Side-chain changes in a nanobody designed against a HalOD1 domain

The target is a HalOD1 output domain-containing protein from Halobacteria: MDDENSPEADDRPAVTTREAFQKTLRKLVVEADANGVDVRGSWPVVRGDETKQWDVEITRLARSSSAHVDTTGSPVASIVEAVAARDGVAPTDLPPLQDAIDHEVLDTLLETDDGARRHVRFQYCGYEITVRADGSIRLDG

The starting nanobody, numbered sequentially along its chain, is: EVQLVESGGGLVQAGGSLRLSCVASGITISRSLLAWYRQPPGNERDWVATIYKDSTSYADSVKGRFTVSRDNAKNTLYLQMNSLEPEDTATYYCWDQNRQIWGQGTLVTVSS

Predicted starting complex, target first:
């Protein structure tokens, strides 16, 4: 019986697959980091009176404030997916890309094959996103 | 006022086919990032397919069996589902990223 002064919501999906594990871990680390918790280091995990122990070691990778994503389809879809992946959320959790940049601006950029000098730069979900006429996409955070 | 309405769901035998429709009103789908998601009973909503203009992508579990398409004149998004398996049983939703809206869902049940 949980005491109400520890109001942890226990509505997370059950972690029954490797994919669910990855999703849950990603959300936890990203949320903790966003709230200023220093997640780096060794985190021992012990189950009550079990002899089986785990150690989870978290290290910060050299911060890459940019990712270079080559589109194989639409830059619109690729931007949403790249940001969702970087933030550890589903694409459906992101605000509309249309609010940050008109899709037509992106489409017009790609329709004119003069990619050496032309690009579009805009802010979306805390990233500076650069899309070039050759279809390359860069996220700088 | 802005709505997505799915239809075409139903009961089908394994190996069968269904075509789902998602009719949009209040928005123009020709410039929308649209997707199909599905929610199996008691599970989370899973991505199925995405379409933007002529660009499409699919979850690995449905590649080669499902095809997403649209008819701009009818403002309608389609999902053609072939070679259906019991694991495809789910409520299918269309989703529009531009307005962050979902349809009400249409149930597909695949019996073995």
């Amino acid at each position: 019986m949980d005491d109400e002064n520890s109001p942890e919501a226990d509505d997370r999906p059950a972690v029954t697959t490797r994919e669910a594990f990855q999703k849950t871990l990603r959300k936890l680390v990203v949320e903790a980091d966003a709230n200023g918790v220093d997640v780096r280091g060794s985190w021992p995990v012990v189950r009550g009176d079990e002899t089986k122990q785990w150690d989870v070691e978290i290290t910060r990778l050299a911060r890459s404030s940019s990712a270079h994503v080559d589109t194989t389809g639409s830059p619109v879809a690729s931007i949403v997916e790249a940001v969702a992946a970087r933030d550890g959320v589903a694409p459906t959790d992101l605000p509309p890309l249309q609010d940050a940049i008109d899709h037509e601006v992106l489409d017009t950029l790609l329709e004119t094959d003069d990619g050496a000098r032309r690009h579009v730069r805009f802010q979306y979900c805390g990233y500076e996103i650069t899309v070039r006429a050759d279809g390359s996409i860069r996220l700088d955070g | 006022e802005v709505q997505l309405v799915e239809s075409g769901g139903g009961l089908v035998q394994a190996g069968g086919s269904l075509r789902l429709s998602c009719v949009a009103s209040g928005i123009t789908i020709s410039r929308s990032l649209l997707a199909w998601y599905r929610q199996p009973p008691g599970n989370e909503r899973d991505w199925v397919a995405t379409i933007y203009k002529d660009s499409t992508s699919y979850a690995d579990s449905v590649k080669g069996r499902f095809t997403v398409s649209r008819d701009n004149a009818k403002n309608t998004l389609y999902l053609q589902m072939n070679s259906l398996e019991p694991e495809d049983t789910a409520t299918y939703y269309c989703w529009d990223q531009n307005r962050q809206i979902w349809g009400q869902g249409t149930l597909v049940t695949v019996s073995s």

All structures and effects of sequence changes described here are inferred from computational prediction, not measured.

The first step makes two changes in the binder's CDR3, N98R and Q100N. N98 only grazes target P96, Q98 and H103, while Q100 rests on target P96 and hydrogen bonds to the backbone of L94. The variant's affinity is estimated to be far lower than that of the incumbent, the best design so far, which here is the starting sequence. No reliable complex emerges, so the new contacts are unknown. A long, charged arginine may fit poorly at position 98, although the shorter side chain at 100 could also be responsible.

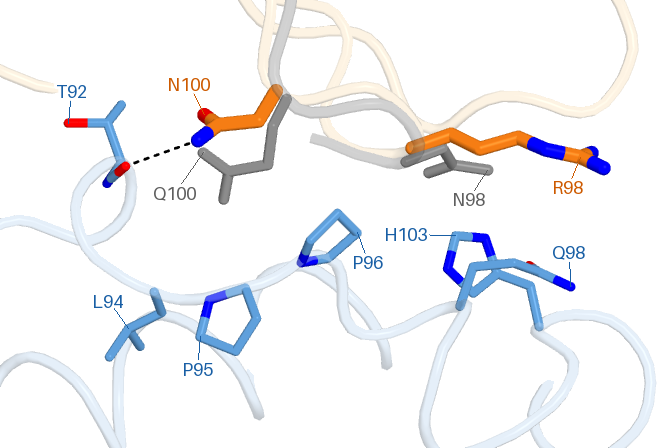
Q100N and N98R near target L94, P96, Q98 and H103, with old side chains gray, new ones orange and target residues blue. Only one of the repeated predictions is pictured each time, with dashes for its possible hydrogen bonds; the discussion ignores those that don't recur across predictions.

The next step combines R31E in CDR1 with Y52F in CDR2. Binder R31 forms a salt bridge with target E104 and a backbone hydrogen bond with H103. Y52 lies against target S74, V76, H103 and D107, hydrogen bonding to the last. Judged against the incumbent, the pair is predicted to confer greatly diminished binding, and the variant has no dependable pose. Glutamate would bring a negative charge toward an acidic surface, while phenylalanine keeps the ring but lacks the hydroxyl that bonds to D107. Either could be costly.

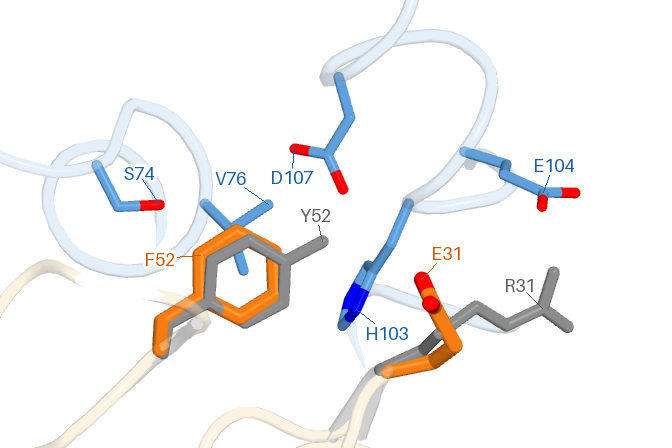
Y52F and R31E, overlaid on the incumbent's pose, with target V76, H103, E104 and D107.

Y52S and S55H both alter CDR2, replacing the tyrosine that spans target S74, V76, H103 and D107 and a serine that skims target G73 and S74. With these changes, the binder is expected to bind much less strongly, and its placement is uncertain. Serine retains a hydroxyl but probably cannot reach as far or cover as much surface as tyrosine. Histidine may also crowd the target loop.

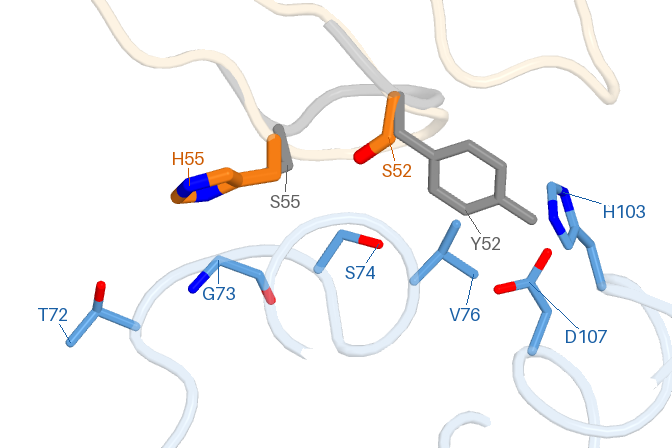
Y52S and S55H, overlaid on the incumbent's pose, with target G73, S74, V76 and D107.

L33V is then paired with N98S. In CDR1, L33 sits on a hydrophobic patch of target helix made of V76, A77 and V80, whereas N98 has only glancing contacts around target Q98. Predicted binding deteriorates sharply, leaving no trustworthy model of the complex. Valine is one carbon smaller than leucine and may leave the patch underfilled, though a cost from N98S cannot be excluded.

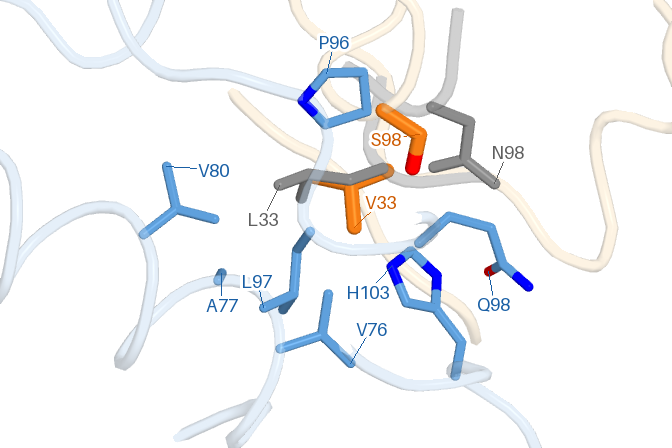
L33V and N98S, overlaid on the incumbent's pose, with target V76, A77, V80 and Q98.

The following step introduces K53E in CDR2 and W95F in CDR3. K53 makes a salt bridge with target D107, and W95 lies on target P91 and T92. Affinity is estimated to be far below that of the incumbent, and no settled pose is found. Glutamate would be expected to repel D107, and the smaller phenylalanine ring offers less surface to the proline and threonine. The two effects cannot be separated.

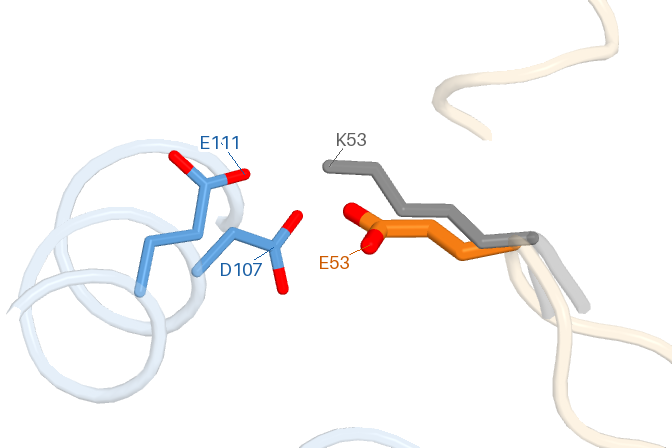
K53E, overlaid on the incumbent's pose, with target D107 and E111.

R31S and Y52R remove the binder arginine paired with target E104 and place another where tyrosine meets target V76, H103 and D107. Relative to the incumbent, they confer much weaker computed binding, without a credible pose. Although arginine at 52 could in principle pair with D107, its flexible chain is probably a poor substitute for a flat ring. Serine at 31 also gives up the salt bridge.

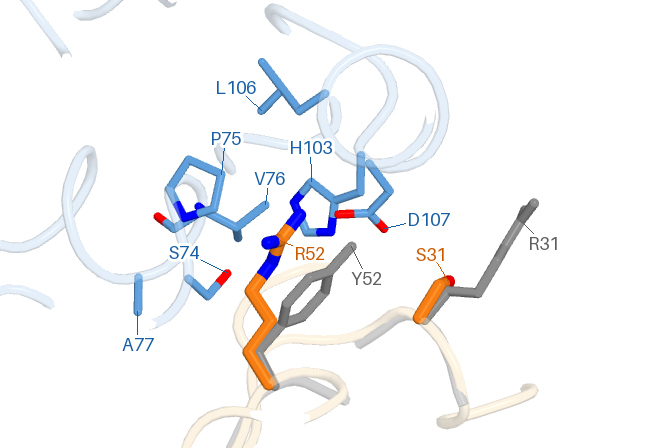
Y52R and R31S, overlaid on the incumbent's pose, with target S74, V76, H103 and D107.

Next, L33R and K53R replace the leucine on target V76, A77 and V80 and the lysine paired with target D107. So changed, the binder is predicted to hold the target far less strongly, and it cannot be positioned with confidence. K53R preserves the positive charge, so suspicion falls more naturally on L33R, which would bury a charge against nonpolar side chains. That reading rests on chemistry, since neither change is tried alone.

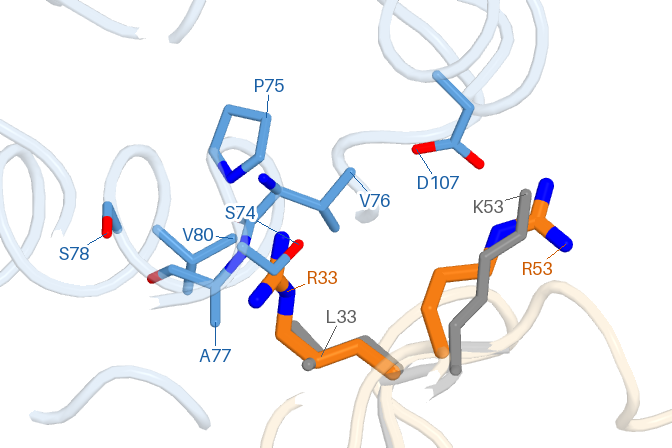
K53R and L33R, overlaid on the incumbent's pose, with target V76, A77, V80 and D107.

W95Y and Q100L concern the CDR3 residues facing one stretch of the target, W95 at P91 and T92, and Q100 at L94 and P96. Modelled binding falls steeply, and the arrangement of the complex is unresolved. Tyrosine, like phenylalanine before it, may not replace the broad face of tryptophan. Leucine's branched side chain might also sit awkwardly beside P96.

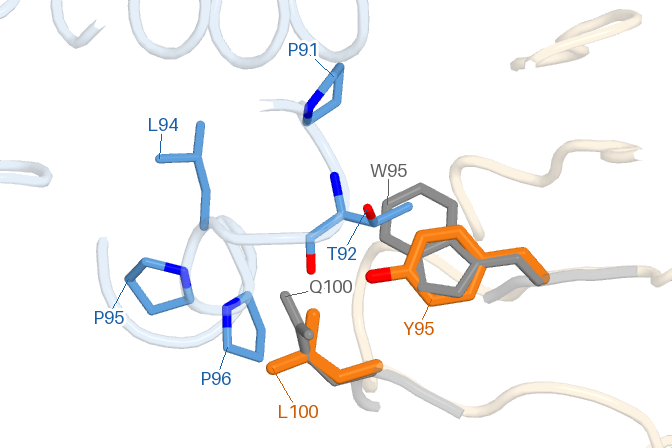
Q100L and W95Y, overlaid on the incumbent's pose, with target P91, T92, L94 and P96.

R31Q and Y52L return to the binder residues that engage target E104 and D107, respectively, and share contact with H103. The estimated affinity is much lower than the incumbent's, with no convincing pose. Glutamine is long and polar but uncharged, and leucine is hydrophobic but has neither ring nor hydroxyl. The loss may reflect the removal of polar partners for both acidic residues.

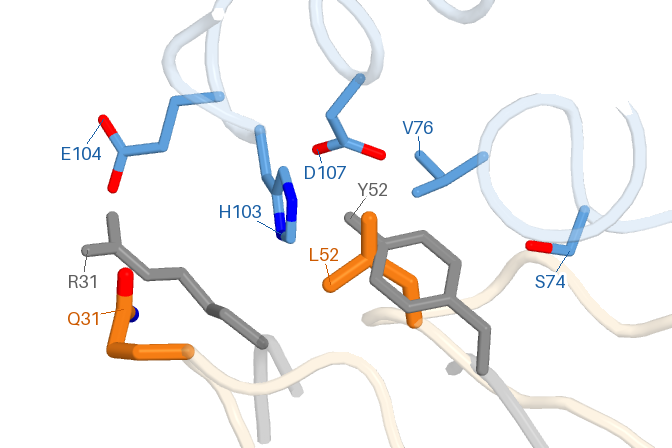
Y52L and R31Q with target V76, H103, E104 and D107.

Another step joins K53G, at the salt bridge to target D107, with Q97Y in CDR3. Binder Q97 rests on target P96 and hydrogen bonds to Y124 and to the backbone of P95 and L97. Against the incumbent, these changes are predicted to diminish binding greatly, and no reliable contacts can be assigned. A bulky tyrosine is unlikely to reproduce the bonds of a glutamine amide, which can both donate and accept them. Glycine, meanwhile, leaves no side chain to meet D107.

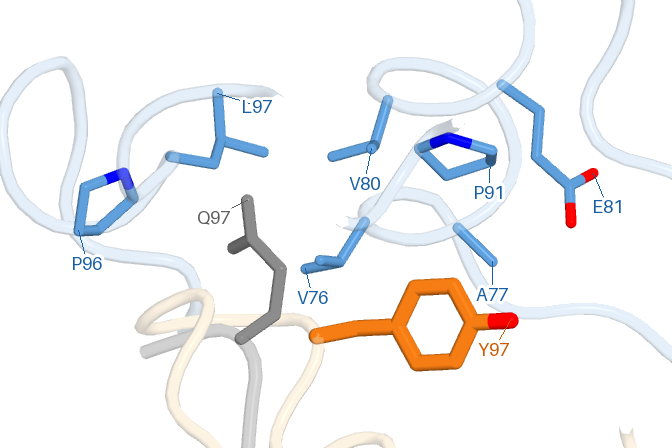
Q97Y with target V76, V80, P96 and L97.

Y52V and Q100E replace the tyrosine bonded to target D107 and the glutamine bonded to the backbone of target L94. The variant is expected to bind less strongly. The decline is clear, though smaller than the preceding ones, and the pose is again uncertain. Valine loses the reach of tyrosine, and glutamate adds charge against an already acidic protein. Nothing in the contacts explains the milder penalty.

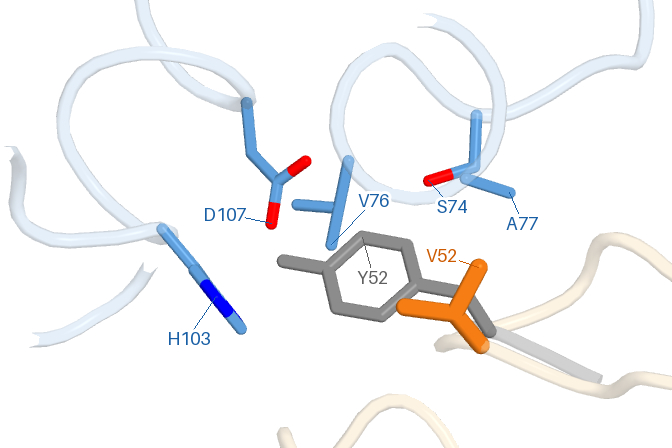
Y52V with target S74, V76, H103 and D107.

L33I is combined with Q100P, exchanging the leucine on target V76, A77 and V80 and the glutamine at target L94 and P96. Predicted binding improves greatly, and this variant becomes the incumbent, with both changes carried forward. I33 keeps V76 and A77 and touches H103 in place of V80. P100 stays against P96 without the hydrogen bond to L94, which is evidently dispensable here. Elsewhere, binder Q97 now reaches target V80, and binder K53 gains a salt bridge with target E111. Isoleucine may fit the patch better at the same size, and proline may stiffen CDR3 in a suitable shape, but neither can be credited alone.

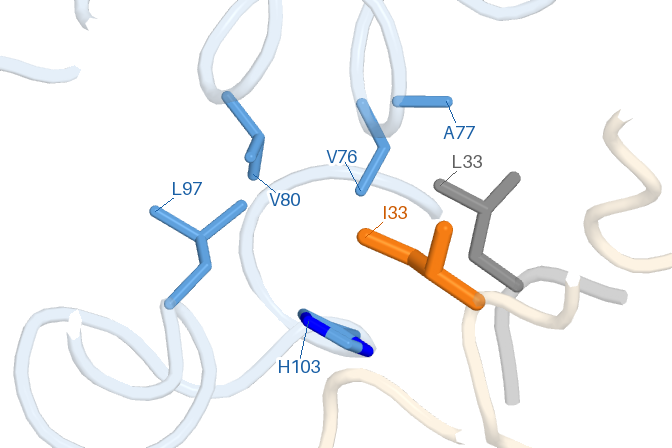
L33I with target V76, A77, V80 and H103.

On this background come S55R and N98Q. Binder S55 now rests on target S74, while N98 still only brushes target P96, Q98 and H103. Affinity is estimated to be far lower than that of the incumbent, which is retained. R55 lies against target G73 and S74, and the new glutamine packs against target Q98. These contacts do not explain the loss, but they show that touching more of the target need not improve a prediction.

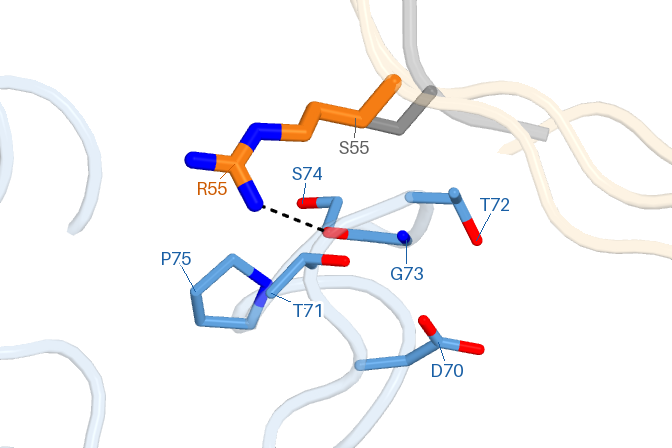
S55R with target T72, G73, S74 and P75.

I33V and Y52D shorten the isoleucine on target V76, A77 and H103 and replace the neighbouring tyrosine that bonds to D107. Judged against the incumbent, they confer severely diminished binding in the model, and no firm pose remains. Both shrink side chains that cover V76 and H103, and aspartate would place a negative charge near D107. Lost packing and repulsion are both plausible causes.

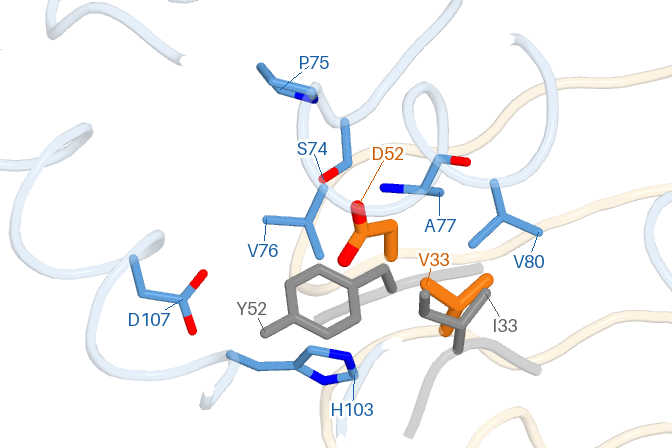
Y52D and I33V, overlaid on the incumbent's pose, with target V76, A77, H103 and D107.

K53N and S57N both lie in CDR2. K53 forms salt bridges with target D107 and E111, whereas S57 makes only faint contact with target T72 and E81. With these changes, the binder is predicted to bind more strongly, and both are kept. N53 hydrogen bonds to D107, and N57 just grazes T72. A positive charge at 53 is therefore not required in this design. A short, neutral amide may serve D107 well enough, although the contacts do not reveal which change brings the gain.

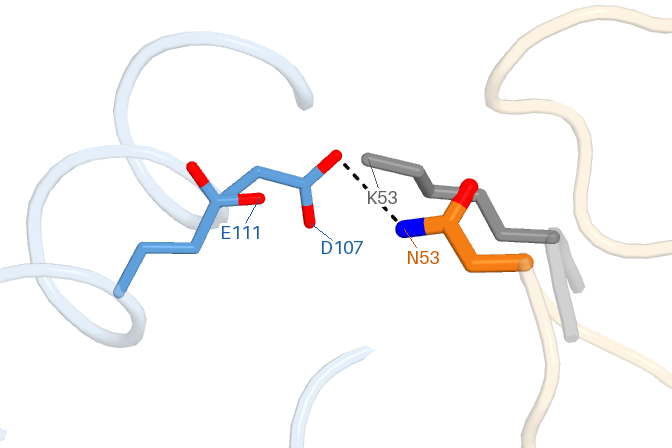
K53N with target D107 and E111.

The best design overall carries L33I, K53N, S57N and Q100P, and has a confidently modelled interface with far better predicted binding than the start: EVQLVESGGGLVQAGGSLRLSCVASGITISRSILAWYRQPPGNERDWVATIYNDSTNYADSVKGRFTVSRDNAKNTLYLQMNSLEPEDTATYYCWDQNRPIWGQGTLVTVSS

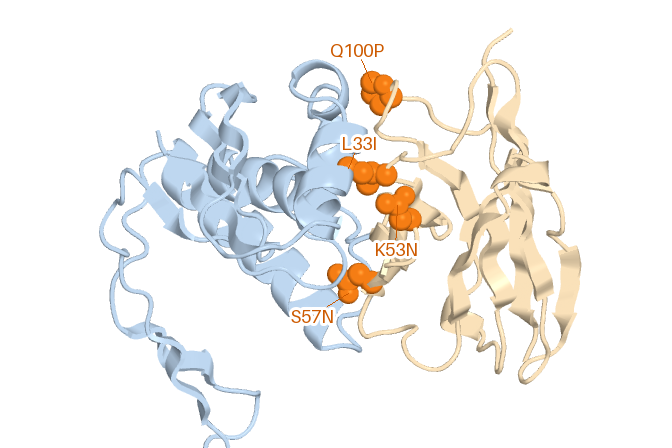
The final complex, with the target pale blue, the binder pale orange and side chains that differ from the start as orange spheres.

Against the target surface formed by V76, A77 and H103, the predictions favor a nonpolar side chain of isoleucine's size at binder position 33, beside a tyrosine at 52 whose hydroxyl reaches D107. Target D107 also accepts a hydrogen bond from N53 and, in the final model, forms a salt bridge with R31, which still lies against E104. This acidic region appears to suit hydrogen-bond donors and a well-placed positive charge.

Along the target stretch from P91 to Q98, the predictions favor tryptophan at binder position 95 on P91 and T92, glutamine at 97 bonding to the backbone of P95 and L97, and proline at 100 against P96. Framework residues Y37 and W102 also cover T92, though neither is varied.

The predictions disfavor variants with acidic residues at 31, 52 or 53, valine or arginine at 33, any tested replacement of Y52, smaller rings at 95, tyrosine at 97, or larger side chains at 55 and 98. Because every change is made in a pair, these preferences remain inferences about individual positions.